Edits to a minibinder against an Mth938-like domain-containing protein

The target is an Mth938-like domain-containing protein from Alphaproteobacteria.

Target sequence: MSLDITPLVSDGRLMISSYGDGRFTVNDRKVEGSILLYENRVEPWTATEASEITLDSIQPLLNVAENYDILIIGYGELSKMPPKDIRLAAKEKGLVLEWMNSGAAARTFTVLQTEDRRTLAAIIAV

Starting binder sequence: NEKEMVFTKEEVERLLRIGIRFGRAEPILKAAEKELEKIDSEEAKEAYEEAKKILKEYLERKKQ

The two are predicted to dock like this:
């Protein structure tokens, strides 16, 4: 296991201040690799490219979806369409799926953290 | 070579669409404006002003 446990648990809202070179800066801490963002924590995500974005890979987010409104998926740099099974699963959980490149995902997630509604995110590191 | 958090016109438009969907467009645009104050980008500032116009037109249409 390349990471021991949940790398960050924050007292406040998670904010992404930079990304690149395969990592993110979240609340002033650098985190290597792709990330899942939920419940004020940052966890490693197994996906390293868009083709690895599967229903199984985002299952931890779907498991806590009942208290969230939006699911952001940052697919890296290039992708065409969200997979059909992911679109349907998000709809079934009452989540609005936002599918975008990873840079846009980092920026959008950080802005939405000022909302009353909670946002889930899975972002591929670029 | 870390990349800075610089908003594009497309991203501001996406934030507006999300905000309208959830009835939170003004707070979302204000949050984006704060990030723009950190970034000396005329393109992003123009996108923000355009988003404000779009929001105003949208709200006027909803009243009809």
């Amino acid at each position: 296991m390349s990471l021991d446990i949940t790398p960050l648990v924050s007292d406040g809202r998670l904010m992404i201040s930079s990304y690149g070179d395969g990592r993110f800066t979240v609340n002033d801490r650098k985190v290597e690799g792709s990330i899942l963002l939920y419940e004020n924590r940052v966890e490693p995500w197994t996906a390293t490219e868009a083709s690895e974005i599967t229903l199984d890979s985002i299952q931890p987010l779907l498991n806590v979806a009942e208290n969230y409104d939006i699911l952001i998926i940052g697919y890296g740099e290039l992708s065409k369409m969200p997979p059909k099974d992911i679109r349907l699963a998000a709809k079934e959980k009452g989540l609005v799926l936002e599918w975008m490149n990873s840079g846009a995902a980092a920026r959008t997630f950080t802005v939405l953290q000022t909302e009353d509604r909670r946002t889930l995110a899975a972002i591929i590191a670029v | 070579n870390e990349k800075e958090m610089v908003f594009t016109k497309e991203e501001v438009e996406r934030l507006l669409r999300i905000g309208i969907r959830f009835g939170r467009a003004e707070p979302i645009l204000k949050a984006a404006e704060k990030e723009l104050e950190k970034i000396d980008s005329e393109e992003a500032k123009e996108a923000y002003e355009e988003a404000k116009k779009i929001l105003k037109e949208y709200l006027e249409r909803k009243k009809q």

Everything said here about structure and binding comes from computational prediction, not measurement.

In step 1, applied to the starting design as the template, M5L is predicted to be binding-neutral. Met5, in the binder's N-terminal loop, lies against target residues Ile16 to Tyr19, Ala106 and Arg107. The shorter leucine retains only Ser17, Tyr19 and Arg107, although small gains elsewhere may compensate. The template is unchanged.

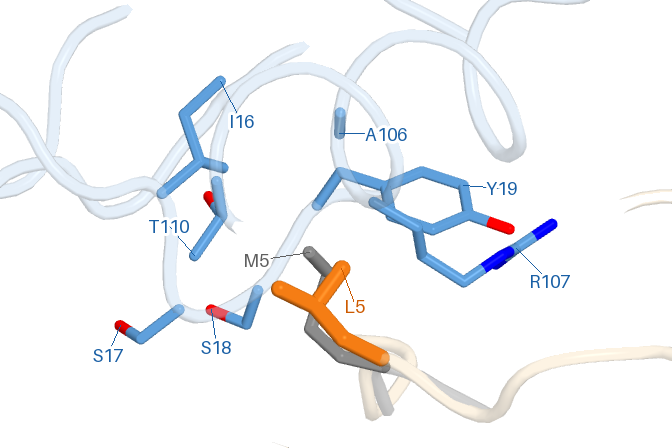
M5L near target Ile16 to Tyr19, Ala106 and Arg107, with the old side chain gray, the new one orange and target residues blue. Here and below, any dashes link polar atoms that lie close in one sampled model; the discussion ignores those that don't recur across predictions.

In step 2, once the K3A and V6T variant is adopted, the binder is predicted to bind as before. Alanine gives up the binder loop's salt bridge to target Glu77 and its backbone hydrogen bond to target Tyr19. Threonine, like valine, bonds to target Arg107 through its backbone. The lost contacts appear dispensable, and neither edit is kept.

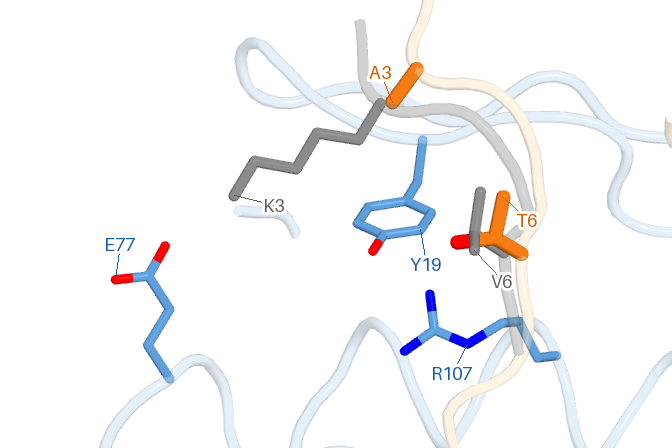
K3A and V6T with target Tyr19, Glu77 and Arg107.

In step 3, once I28H is made, the binder is expected to grip more loosely than the template does. Ile28, in the binder's second helix, rests against target Leu112 and Glu115. The variant cannot be placed reliably, perhaps because a polar ring is a poor partner for leucine. Isoleucine stays.

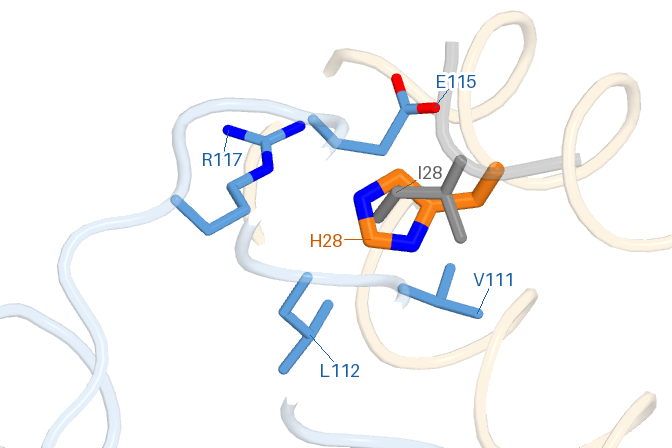
I28H with target Val111, Leu112, Glu115 and Arg117.

In step 4, with E4K introduced, predicted affinity holds steady. Either side chain at this loop position only grazes target Tyr19 and Arg107, which probably explains why reversing the charge matters so little. The edit is dropped.

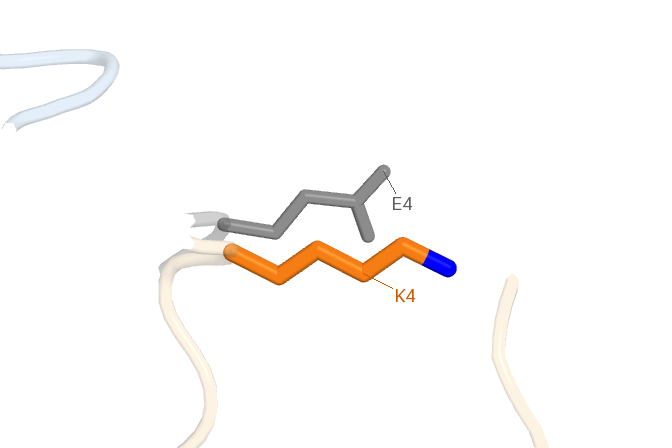
E4K, with no target residue close enough to be drawn.

In step 5, applied together to the template, R17H and A32I are predicted to be binding-neutral. Histidine removes the first helix's salt bridge to target Glu98. In the second helix, isoleucine reaches target Val111, which alanine scarcely meets, while binder Ile28 loses target Leu112. Gains and losses may cancel, and the template stands.

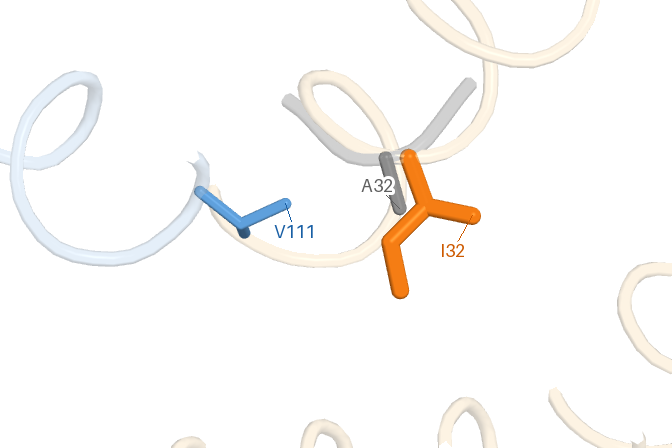
A32I with target Val111.

In step 6, once the L15F variant is adopted, the binder is predicted to bind more loosely. Leu15, in the binder's first helix, sits against Thr108 and Val111 on a target helix. Phenylalanine yields no dependable model of the complex. It is also hydrophobic, so its bulk or flat shape is the likely difficulty. Leucine is retained.

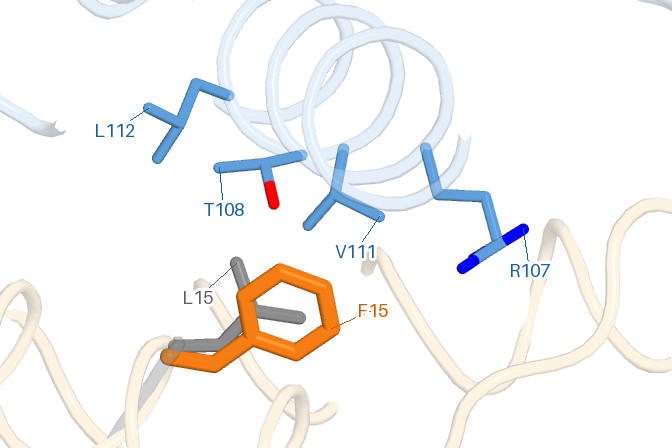
L15F with target Arg107, Thr108, Val111 and Leu112.

In step 7, once F7Y and I18A are made, the expected grip is looser than the template's. The binder's loop residue Phe7 covers target Arg107 and Val111, and its first-helix Ile18 meets target Glu98 and Leu112. The variant's placement is uncertain. Either the added hydroxyl or the space left by alanine could be responsible, and both edits are discarded.

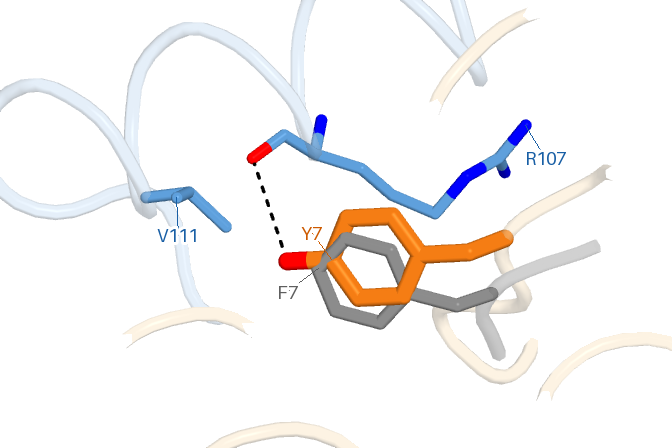
F7Y with target Arg107 and Val111.

In step 8, with F7M and R24H introduced, predicted affinity is about the same. Methionine keeps target Arg107 but not Val111. Histidine, in the second helix, exchanges a salt bridge to target Glu115 for contact with target Arg117. Neither the aromatic ring nor that salt bridge seems essential, and the template remains.

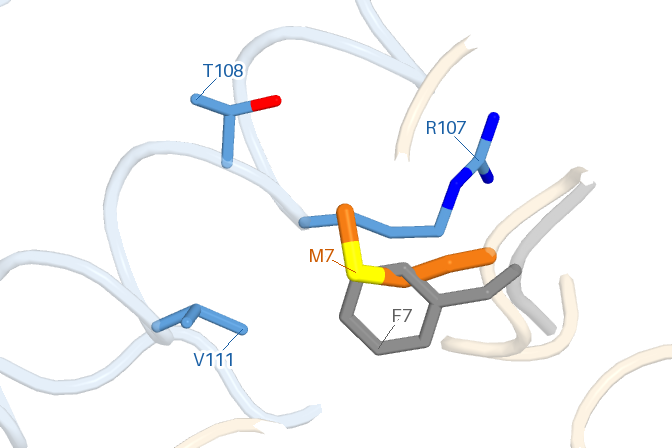
F7M with target Arg107, Thr108 and Val111.

In step 9, applied to the template, L15H is predicted to disfavor binding. Leucine's contacts with target Thr108 and Val111 give way to an unreliable model. As with phenylalanine, a ring may fit badly here, and histidine adds polarity to a largely nonpolar site. The edit is set aside.

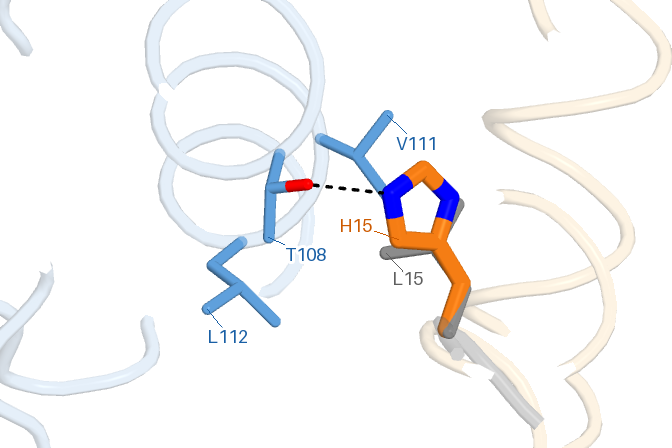
L15H with target Thr108, Val111 and Leu112.

In step 10, once the F7L and E11L variant is adopted, modelled binding is much as before. Binder Leu7 makes no lasting target contact. In the first helix, Glu11 touches target Ala104 and forms a salt bridge with target Arg107, whereas leucine lies against Arg107 and Thr108. Nonpolar contact may substitute for the charge pair. Neither edit is carried forward.

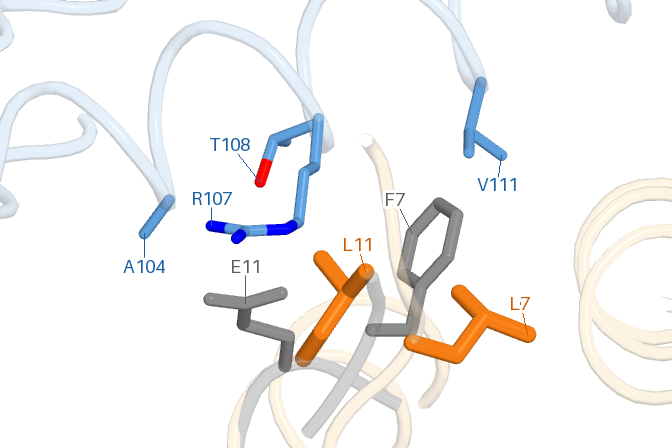
E11L and F7L with target Ala104, Arg107, Thr108 and Val111.

In step 11, once L15Q and P27H are made, the binder is expected to hold the target more loosely than the template does. Glutamine puts a polar amide where leucine meets target Thr108 and Val111, while binder Pro27, in the second helix, has no consistent contact to lose. No trustworthy pose emerges. Earlier results point to position 15, though P27H may contribute, and both are dropped.

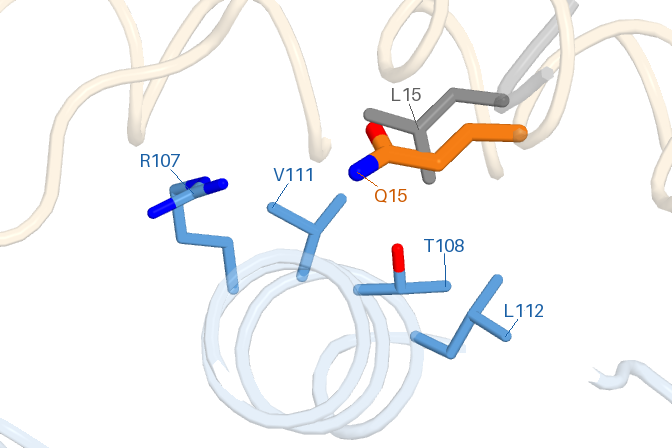
L15Q with target Arg107, Thr108, Val111 and Leu112.

In step 12, with R14E introduced, predicted affinity falls. Arg14, in the binder's first helix, lies along target Met100. The glutamate variant cannot be positioned with confidence; plausibly its shorter chain covers methionine less well and its charge is repelled by nearby target Glu98. Arginine stays.

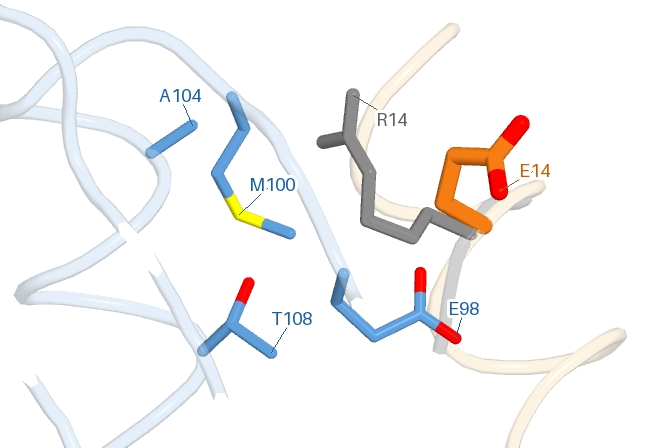
R14E with target Glu98, Met100, Ala104 and Thr108.

In step 13, applied to the template, A32E is predicted to disfavor binding. Binder Ala32 only brushes target Val111, and the glutamate variant has no well-defined pose. Shielding a carboxylate from water beside valine would be costly, which may explain the result. The edit is discarded.

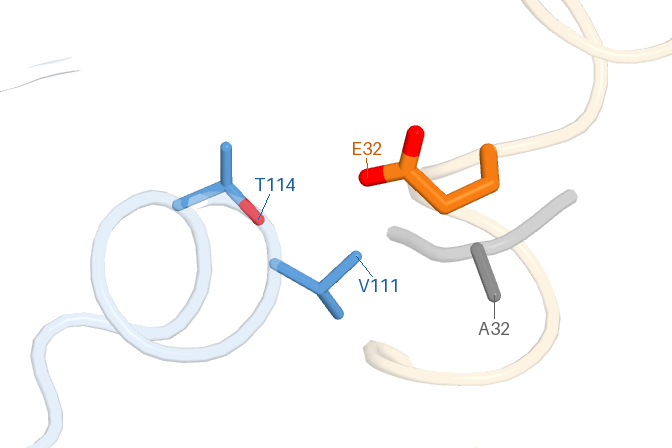
A32E with target Val111 and Thr114.

In step 14, once the M5Q and E11M variant is adopted, the binder is predicted to bind about as before. Glutamine retains none of binder Met5's contacts, and methionine at position 11 touches target Arg107 without a salt bridge. New links may compensate: binder Glu35 pairs with Arg107, and binder Arg14 hydrogen-bonds to the backbone of target Trp99. The template is unchanged.

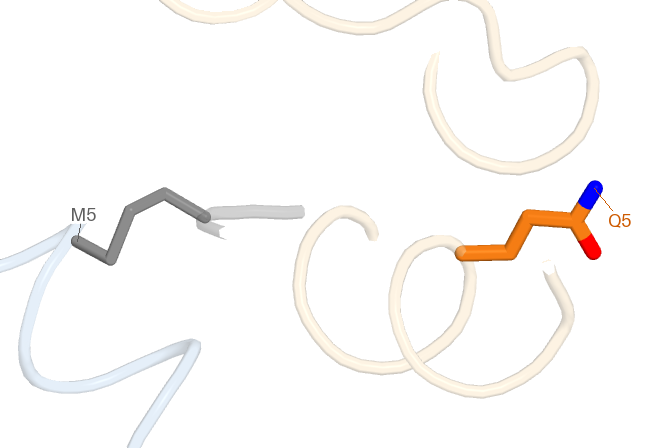
M5Q, with the old binder laid onto the new pose and no target residue close enough to be drawn.

In step 15, once A32L is made, the binder is expected to grip far more tightly than the template does. Leucine settles against target Val111, which alanine hardly reaches, and binder Leu15 adds contact with target Leu112. Binder Arg24 also approaches the like charge of target Arg118. Burying more nonpolar surface is a plausible cause, but isoleucine makes the same contacts with no net gain in step 5. Leucine may suit the helix better, or R17H may have masked a benefit there. This variant becomes the template.

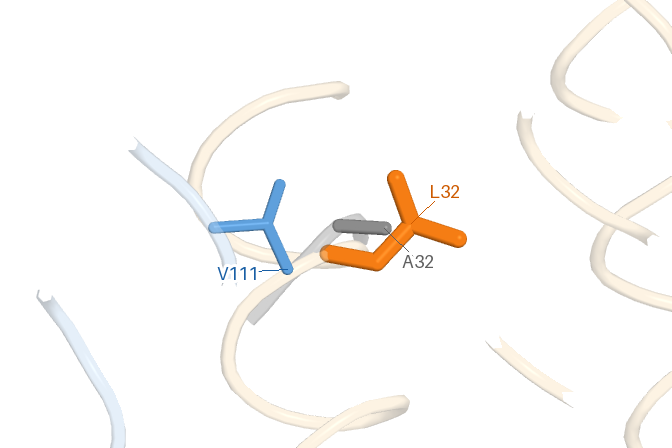
A32L with target Val111.

In step 16, with E11D and F22L introduced, predicted affinity rises. The shorter aspartate leaves target Ala104 but keeps the salt bridge to target Arg107. Leucine, in the first helix, retains phenylalanine's contacts with target Asp69 and Val96, while target Ile70 now meets binder Ile18 instead. Binder Glu35 gains a hydrogen bond to target Thr114, though a backbone hydrogen bond and a salt bridge are lost elsewhere. Smaller side chains may let the helix seat better, but neither edit can be credited alone. Both enter the template.

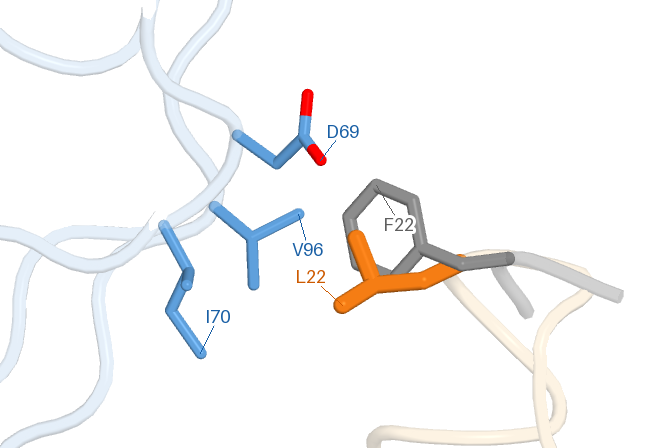
F22L with target Asp69, Ile70 and Val96.

In step 17, applied to the template, F7R and E35K are predicted to disfavor binding strongly. Arginine replaces phenylalanine's contacts with target Arg107 and Val111 by a positive charge near Arg107, which binder Arg14 now also approaches. Lysine, in the second helix, touches target Thr110 and Val111 but loses glutamate's hydrogen bond to target Thr114. Repulsion and the lost bond may both contribute, and neither edit is kept.

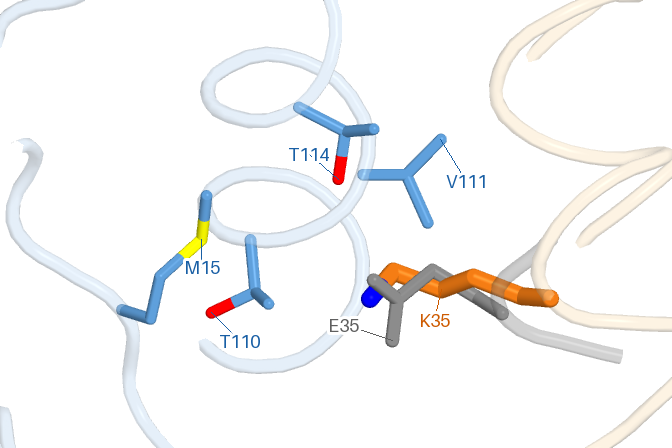
E35K with target Met15, Thr110, Val111 and Thr114.

The best design overall is the step 16 variant, carrying E11D, F22L and A32L. It has a confidently modelled interface and is predicted to bind far better than the start.

Final binder sequence: NEKEMVFTKEDVERLLRIGIRLGRAEPILKALEKELEKIDSEEAKEAYEEAKKILKEYLERKKQ

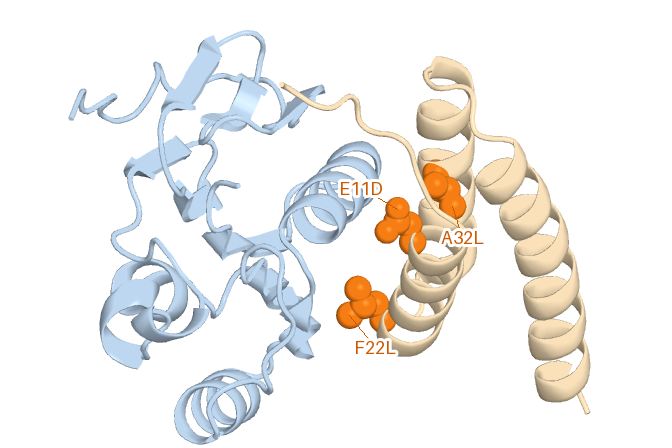
The whole final complex, with the target pale blue, the binder pale orange and side chains that differ from the start as orange spheres.

The predictions favor aliphatic side chains against the target's helical patch of Thr108, Val111 and Leu112, supplied by binder Leu15, Ile28 and Leu32. Leucine at 32 gives the clearest gain. Beside this patch, they favor binder Arg14 over target Met100 and, as a pair, Asp11 at target Arg107 with Leu22 at target Asp69 and Val96. Binder Ile18 against target Ile70 and Glu35 bonded to target Thr114 are worth keeping, though neither is tested alone.

The binder's N-terminal loop appears more forgiving, with position 7 accepting several hydrophobic side chains, and the salt bridges from binder positions 3, 11, 17 and 24 can each be lost in variants with little predicted change. The predictions argue against rings or polar groups at binder position 15, histidine at 28, and glutamate at 14 or 32. Less certainly, they also argue against added positive charge near target Arg107.